# Designing a minibinder against an octopus lysozyme

The target is a lysozyme from Octopodidae, the octopus family.

Target sequence: MLKQLTVLAVLFITCLAAKRKFAGGPIPQDCLECMCQVESNCSVTLCKHGTGCGYFHLTFEEWIECGRLFGSWQKCANDLKCSSNCVQLYVVLYNYRCGVHTCEHFARTFNGGPENCQEDSTLPYWRKISKCLKYQ

Starting minibinder: QSEAKEEEDFEEFKEELKSLIRILRYIIEAIEKADPSQREGYMILLQIVLERIKEVIEEYKEKIKKQ

Modelled complex:
Amino acid sequence: MLKQLTVLAVLFITCLAAKRKFAGGPIPQDCLECMCQVESNCSVTLCKHGTGCGYFHLTFEEWIECGRLFGSWQKCANDLKCSSNCVQLYVVLYNYRCGVHTCEHFARTFNGGPENCQEDSTLPYWRKISKCLKYQ
Amino acid sequence: QSEAKEEEDFEEFKEELKSLIRILRYIIEAIEKADPSQREGYMILLQIVLERIKEVIEEYKEKIKKQ
């Protein structure tokens, strides 16, 4: 009885982890969904140097900063799990400057970068995310 | 093949590994300072970075073999 419940609990946990749409991390899945929608309509895009590409409009520089995942900017940016891993890692690297662990501050950190996460220029991006979160 | 190619491959490997180790240090610091509710997320990222480090090492080992 107890060992069977332990096995079922482990299977449930592994099953739930396997069903995550985006990478795990400090950013919740609903926040990542809305960032994906606002950045790209949650769709793949063509990659051109000098602009962001893919699900999260990931720049080449952001891809380098998150560890060059997949060994290719274009492949990672256009892969849902890889690009969301990069977003998770990016906010970890820089969110300490904003000090708050909420979807608002994660999104503003990603939008504005390390020095501008509290700047008013990131508020239009956050308002789009906030609106998306309301209509979930 | 050439000595220049081998030197370039090794420098790329060093730079990639160095960058990943820096990310790893930031994650460890985040785990130490995080509320208990946030630690699981940081632990997931730690696993991903460790796996990326493993991949980088394996990719370099494959480059050495193809000479």
């Amino acid at each position: 009885m107890l060992k069977q419940l332990t096995v079922l609990a482990v299977l449930f946990i592994t099953c739930l982890a396997a069903k995550r749409k985006f990478a795990g991390g400090p950013i919740p899945q609903d926040c990542l969904e809305c960032m994906c929608q606002v950045e790209s309509n949650c769709s793949v895009t063509l990659c051109k140097h000098g602009t962001g590409c893919g699900y999260f409009h990931l720049t080449f520089e952001e891809w380098i900063e998150c560890g060059r995942l997949f060994g290719s900017w274009q492949k990672c940016a256009n892969d849902l799990k890889c690009s969301s891993n990069c977003v998770q890692l990016y906010v970890v690297l820089y969110n300490y400057r904003c000090g708050v662990h909420t979807c608002e501050h994660f999104a503003r950190t990603f939008n504005g970068g390390p020095e501008n996460c509290q700047e008013d220029s990131t508020l239009p991006y956050w308002r789009k995310i906030s609106k998306c979160l309301k209509y979930q | 093949q050439s000595e220049a190619k081998e030197e370039e491959d090794f420098e790329e490997f060093k730079e990639e590994l160095k960058s990943l180790i820096r990310i790893l240090r930031y994650i460890i610091e985040a785990i130490e300072k995080a509320d208990p509710s946030q630690r699981e997320g940081y632990m997931i990222l730690l696993q991903i970075v460790l796996e990326r480090i493993k991949e980088v090492i394996e990719e370099y080992k494959e480059k050495i073999k193809k000479q």

Every structure and binding outcome here is a prediction drawn from a computed model, and none is a measurement.

## Helix 2 and the target's hydrophobic face

The first mutant, Val49→Ile in the binder's helix 2, is predicted to bind more strongly than the starting design. Both side chains rest against target Leu89, but isoleucine is one carbon larger and probably fills the space more snugly. Binder Ile27 now also reaches Leu89, and Ile48 reaches target Leu69, while binder Glu16, Gln38 and Leu45 lose contact with target Arg68, His101 and Pro26, respectively. This mutant becomes the reference, the design on which further replacements are made and against which they are judged.

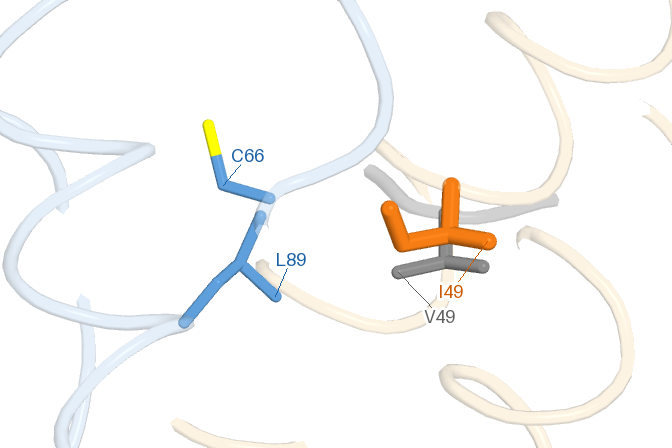
Val49→Ile beside target Cys66 and Leu89, with the old side chain in gray, the new one in orange and target residues in blue. Throughout, dashed lines are the polar contacts of just the one model drawn; the text goes by what most predictions agree on, which may be fewer bonds.

The Ile48→Tyr mutant, modelled in complex with the target, seems no different as a binder. The helix 2 tyrosine keeps isoleucine's contacts with target Leu69 and Asn85 and extends to Leu89. Elsewhere, gains such as a hydrogen bond from binder Tyr42 to target Asn95 appear to be offset by losses, including those of binder Leu20 and Arg52 with target Gly67. The reference keeps Ile48.

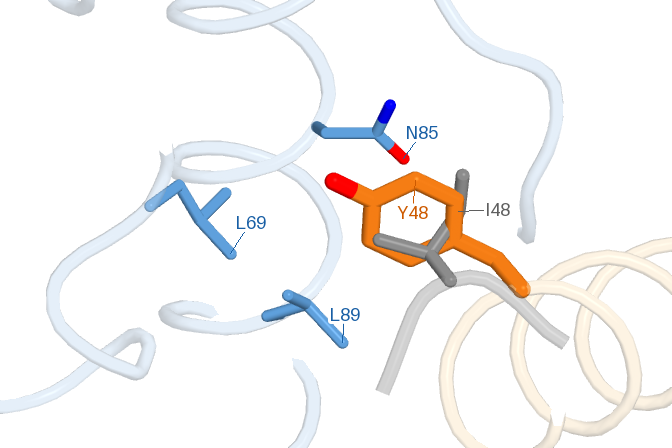
Ile48→Tyr with target Leu69, Asn85 and Leu89.

For Tyr42→Asp, also in helix 2, the predicted effect on binding is strongly unfavorable. The tyrosine lies against target Pro26 and Val92, whereas the mutant cannot be placed reliably on the target. A short, charged aspartate is presumably a poor substitute for a broad ring between nonpolar partners, and Tyr42 stays.

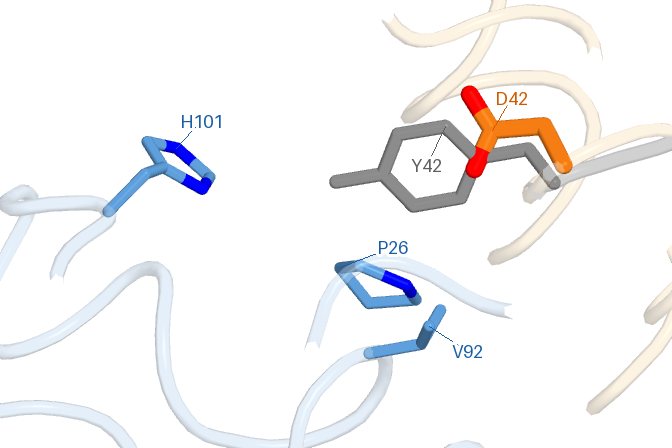
Tyr42→Asp laid onto the reference pose, near target Pro26, Val92 and His101.

## Helix 1 and the amino terminus

With Ala30→Leu in helix 1, the binder is expected to bind more strongly than the reference. Leucine, like alanine, only grazes target Val92, so the benefit may be indirect. Binder Gln38 gains a hydrogen bond to target His101, and Leu45 settles against Pro26 and Val92 while leaving Gly25. Binder Ile23 and Ile27 lose contact with target Cys66 and Leu89, respectively. The larger side chain may adjust how the helices sit, and the new reference carries both Ile49 and Leu30.

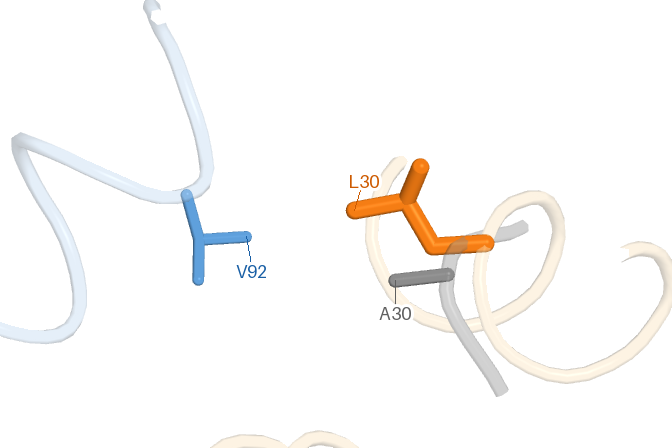
Ala30→Leu beside target Val92.

In the modelled complex, the Gln1→Asn mutant appears to bind about as well as the reference. Neither amide makes a lasting contact with the target from the binder's terminal loop, so shortening the side chain has little to disturb. The replacement is not kept.

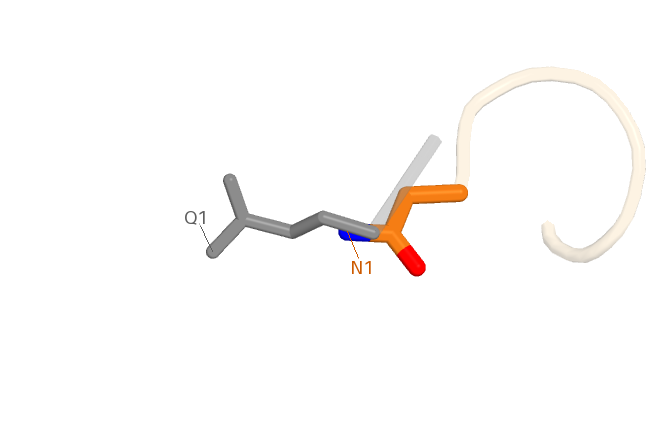
Gln1→Asn, with no target residue close enough to be drawn.

The prediction for Ile23→Leu is strongly unfavorable. In the reference, this helix 1 isoleucine meets target Leu93, but with leucine no dependable binding arrangement emerges. The two residues are isomers of similar hydrophobicity, which suggests that shape matters: isoleucine branches at the β-carbon, and leucine one carbon farther out. Ile23 is retained.

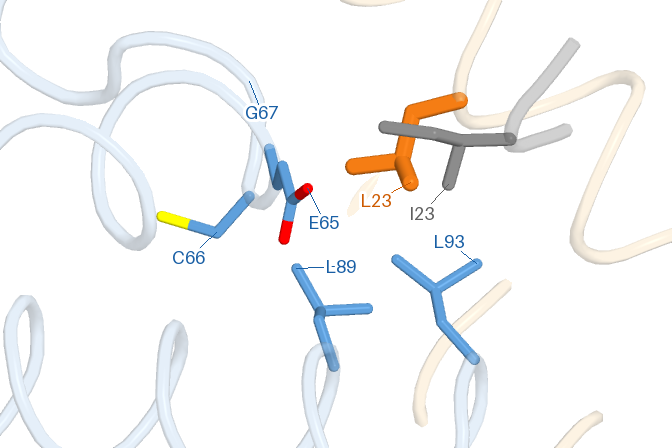
Ile23→Leu among target Glu65, Cys66, Gly67, Leu89 and Leu93.

## Around the target's loops

The Arg52→Phe mutant is predicted to bind far more weakly than the reference. From helix 2, the arginine hydrogen-bonds to the backbone of target Gly67 and Arg68 and lies along Arg68 and Leu69. Phenylalanine offers nonpolar surface but cannot donate side-chain hydrogen bonds, which may be why the model finds no convincing placement for the mutant. Arg52 stays.

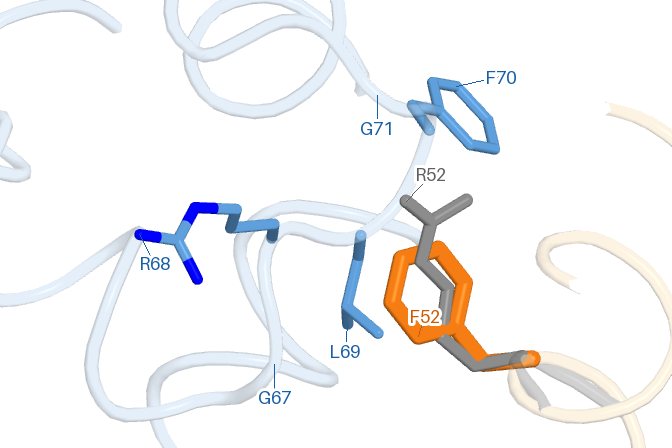
Arg52→Phe laid onto the reference pose, beside the target loop from Gly67 to Gly71.

Modelled with the target, the Leu20→Phe mutant looks like a much weaker binder. The helix 1 leucine sits against target Gly67, where the absence of a side chain allows a close approach to the backbone. The mutant's position on the target is uncertain, possibly because a rigid ring fits this spot poorly. The reference keeps Leu20.

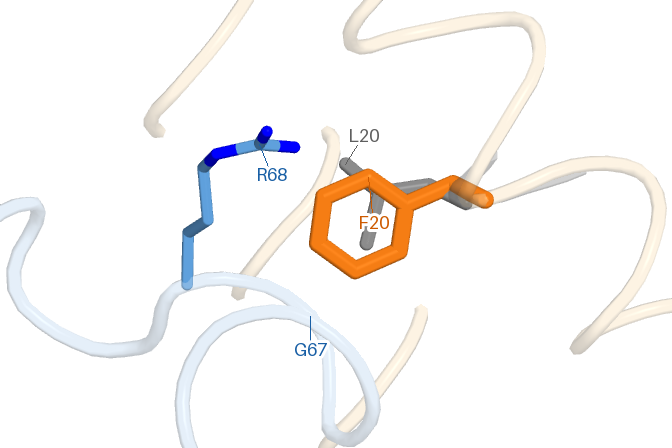
Leu20→Phe laid onto the reference pose, near target Gly67 and Arg68.

For Ile44→Val in helix 2, the computed effect on binding is strongly unfavorable. Both residues touch target Gly24, so the contacts do not explain the size of the loss. Valine is one carbon smaller and may simply cover the loop less fully. Ile44 remains.

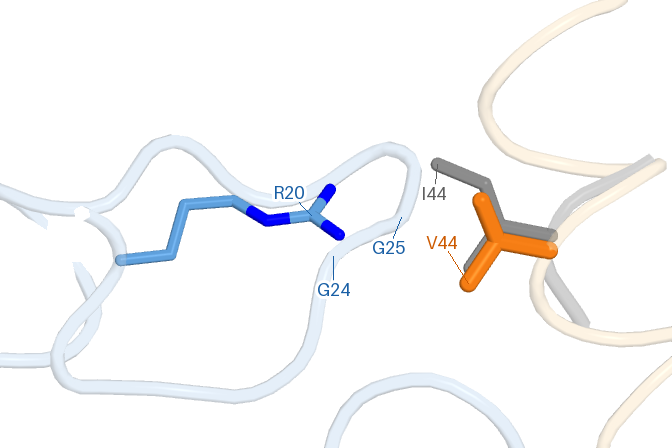
Ile44→Val with target Arg20, Gly24 and Gly25.

Ile48→Tyr, now made in the reference that carries Leu30, is predicted to weaken binding greatly. Tyrosine still meets target Leu69 and Asn85, but this time does not reach Leu89. Binder Leu20 leaves target Gly67, and Arg52 loses its hydrogen bonds to the backbone of both Gly67 and Arg68. New contacts from binder Ile23 to target Cys66 and from Leu45 to Gly25 apparently cannot compensate. A replacement that is neutral in one background can thus be costly in another, and Ile48 stays.

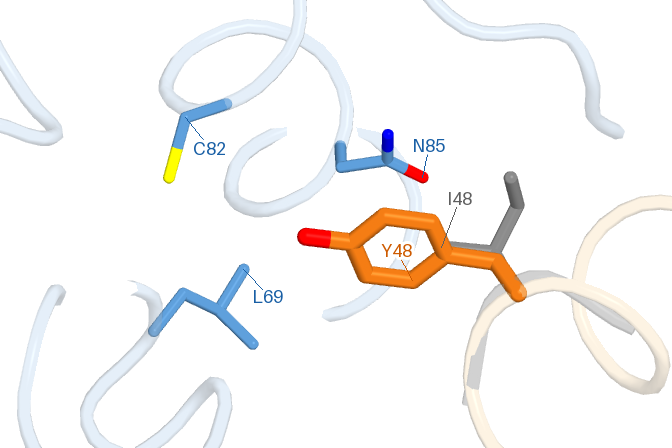
Ile48→Tyr near target Leu69, Cys82 and Asn85, with the reference binder laid onto the mutant's pose.

The Glu16→Tyr mutant, modelled in complex, is seemingly a far weaker binder. The helix 1 glutamate only brushes target Gly67 and Arg68, yet with tyrosine the model gives no trustworthy complex. Such slight contact explains little, although a negative charge near Arg68 could help without a close pairing. The replacement is discarded.

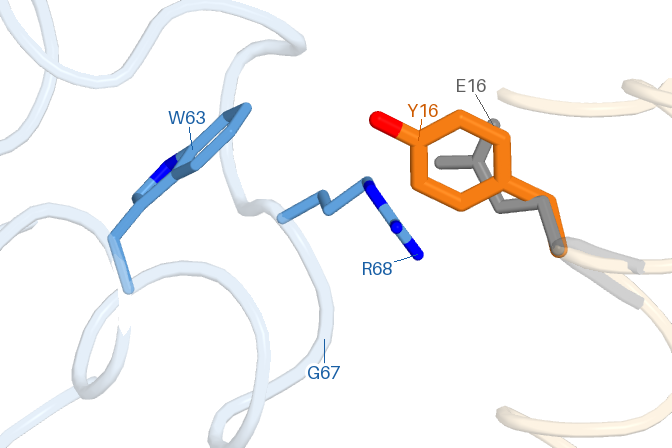
Glu16→Tyr laid onto the reference pose, with target Trp63, Gly67 and Arg68.

Reversing a charge with Arg52→Glu is predicted to be strongly unfavorable. The binder takes a different pose, in which the glutamate forms a salt bridge with target Arg20 in place of arginine's contacts with Gly67, Arg68 and Leu69. Like phenylalanine, glutamate cannot donate hydrogen bonds to backbone carbonyls, and the new ion pair seems a poor exchange. The reference keeps its arginine.

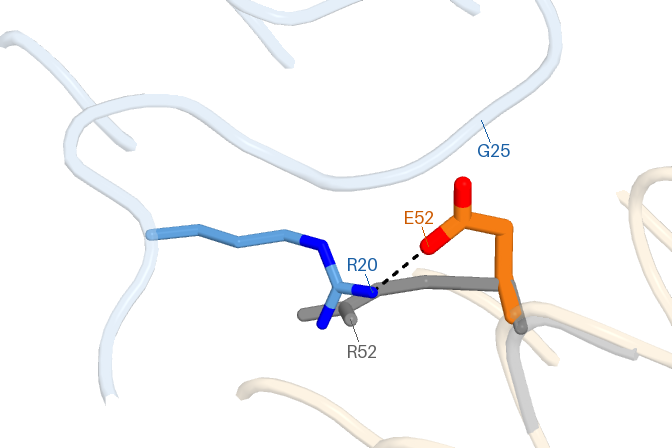
Arg52→Glu near target Arg20 and Gly25, with the reference binder laid onto the mutant's pose.

With Leu20→His, the binder is expected to bind far more weakly than the reference. This mutant also sits differently, with histidine against target Gly24 where leucine met Gly67. Both a polar ring and a nonpolar ring fare badly here, suggesting that the site suits leucine's aliphatic shape. Leu20 is retained.

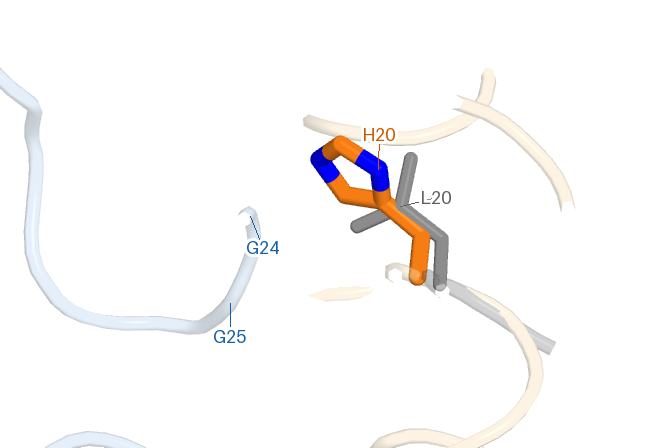
Leu20→His near target Gly24 and Gly25, with the reference binder laid onto the mutant's pose.

## Along both binder helices

The modelled Arg25→Lys mutant seems to bind much as the reference does. Neither residue engages the target consistently from this helix 1 position, and the positive charge is preserved. The reference is unchanged.

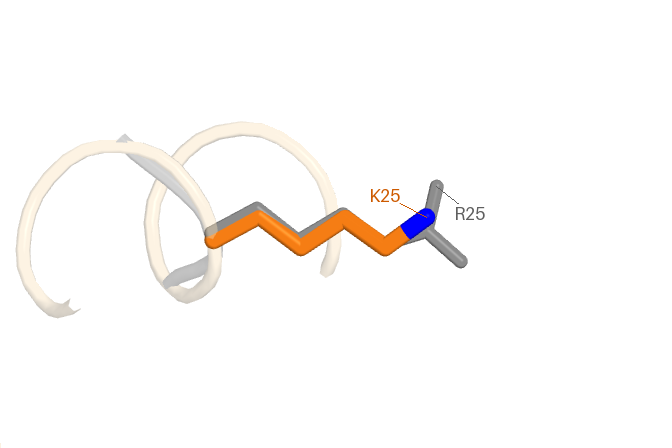
Arg25→Lys, with no target residue within drawing range.

For Leu45→Ile, the prediction is strongly unfavorable. This helix 2 leucine nestles among target Pro26, Gln88, Leu89 and Val92, and the mutant finds no well-defined position on the target. Moving the branch toward the backbone probably spoils a close fit, and β-branching also suits a helix less well. As at position 23, the isomers are not interchangeable, so Leu45 stays.

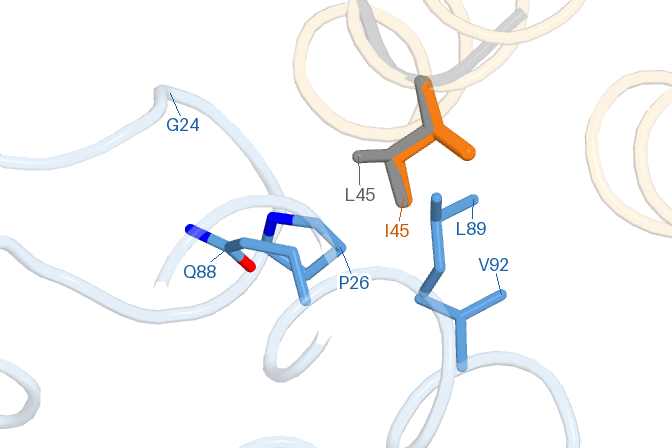
Leu45→Ile laid onto the reference pose, among target Gly24, Pro26, Gln88, Leu89 and Val92.

The Ile49→Met mutant is predicted to bind much more weakly than the reference. Isoleucine rests on target Leu89, whereas methionine leaves the binder's placement unresolved. Taken with the earlier gain over valine, this suggests that the site rewards compact, branched bulk over a longer, flexible chain. Ile49 is kept.

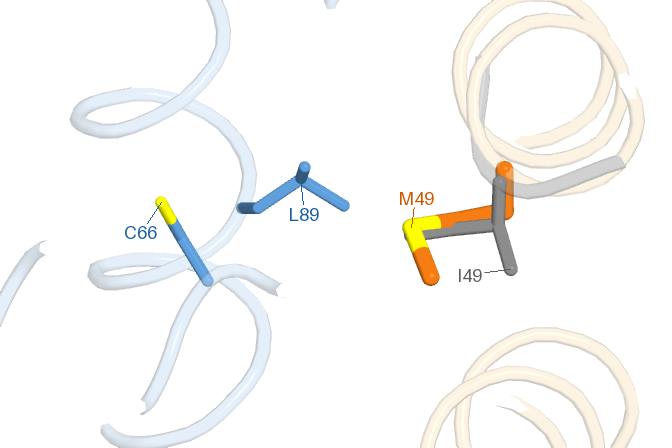
Ile49→Met laid onto the reference pose, beside target Cys66 and Leu89.

In its modelled complex, the Glu16→Thr mutant appears to be a far weaker binder. Threonine makes firmer contact with target Arg68 than glutamate does, and binder Ile23 regains target Cys66. However, binder Ile48 loses target Leu69, and Arg52 loses its hydrogen bond to Gly67. Both replacements at position 16 remove a negative charge near Arg68, a plausible but unproven common cause. Glu16 remains.

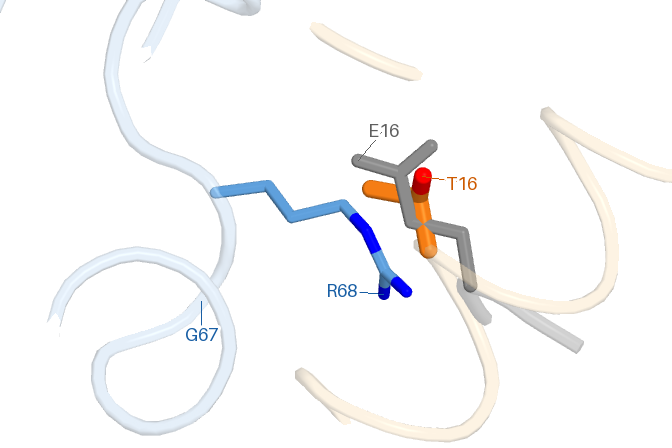
Glu16→Thr with target Gly67 and Arg68.

The computed effect of Ile48→Ser is strongly unfavorable. Serine hydrogen-bonds to target Asn85 but gives up isoleucine's packing against that residue and Leu69. Binder Tyr26 gains contact with target Val92, yet the lost nonpolar surface seems to matter more. The reference keeps Ile48.

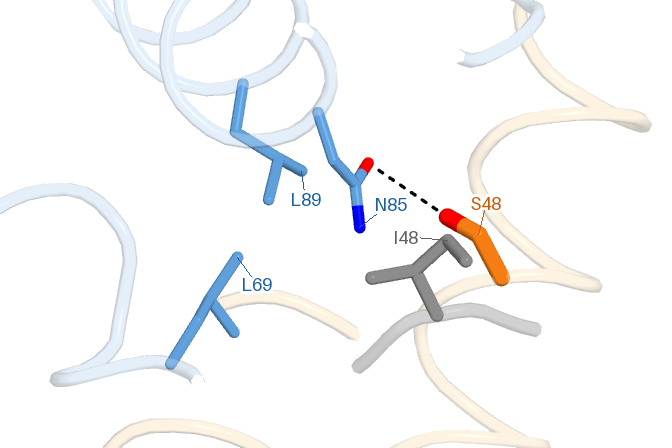
Ile48→Ser with target Leu69, Asn85 and Leu89.

With Tyr26→Phe in helix 1, the binder is predicted to bind about as strongly as the reference. Phenylalanine preserves the contact with target Leu93 and adds one with Tyr96. The hydroxyl therefore seems dispensable, but the added contact brings no clear benefit, and the replacement is not carried forward.

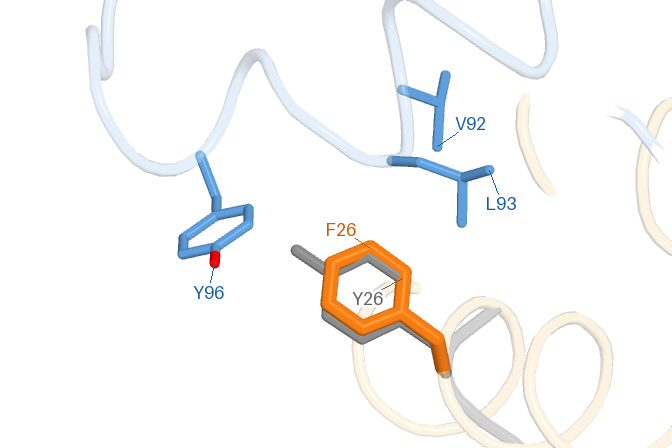
Tyr26→Phe with target Val92, Leu93 and Tyr96.

## The complex as a whole

The best design carries Val49→Ile and Ala30→Leu. It is predicted to bind far more strongly than the starting minibinder, and its interface is modelled with confidence.

Final sequence: QSEAKEEEDFEEFKEELKSLIRILRYIIELIEKADPSQREGYMILLQIILERIKEVIEEYKEKIKKQ

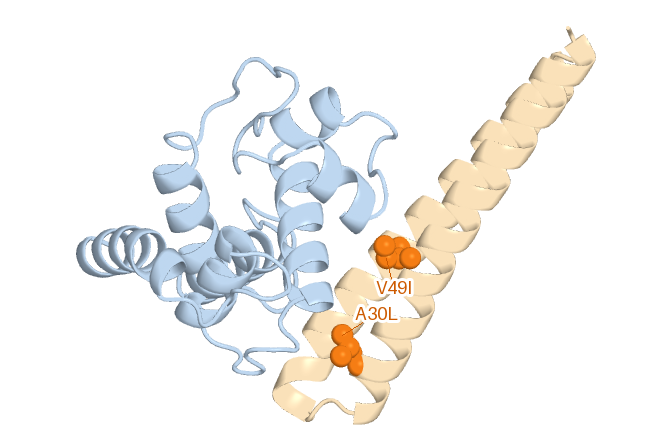
The final complex, with the target in pale blue, the binder in pale orange and the side chains of Val49→Ile and Ala30→Leu as orange spheres.

## What this lysozyme wants from a binder

The predictions favor closely fitted nonpolar side chains over the target's helical Leu89, Val92 and Leu93 and its loop residue Pro26. On the binder, that means isoleucine at 23 and 49, leucine at 45 and tyrosine at 42. Either tyrosine or phenylalanine serves at 26, and leucine is preferred to alanine at 30, perhaps indirectly. Binder Ile44 covers target Gly24, and Ile48 spans target Leu69 and Asn85.

At the target loop from Gly67 to Leu69, the models favor binder Arg52 for backbone hydrogen bonds, Leu20 against Gly67, and Glu16 near Arg68. Binder Gln38 adds a hydrogen bond to target His101, although its contribution is not tested separately. Binder positions 1 and 25, away from the interface, tolerate the conservative replacements tried.

The predictions argue against exchanging leucine and isoleucine at 23 or 45, shrinking 44 or 48, placing aspartate at 42 or methionine at 49, and removing the charges at 16 and 52. Rings are disfavored at 20 and, with Leu30 present, tyrosine is disfavored at 48. A new salt bridge or hydrogen bond does not improve predicted binding in these mutants when it comes at the cost of the existing fit.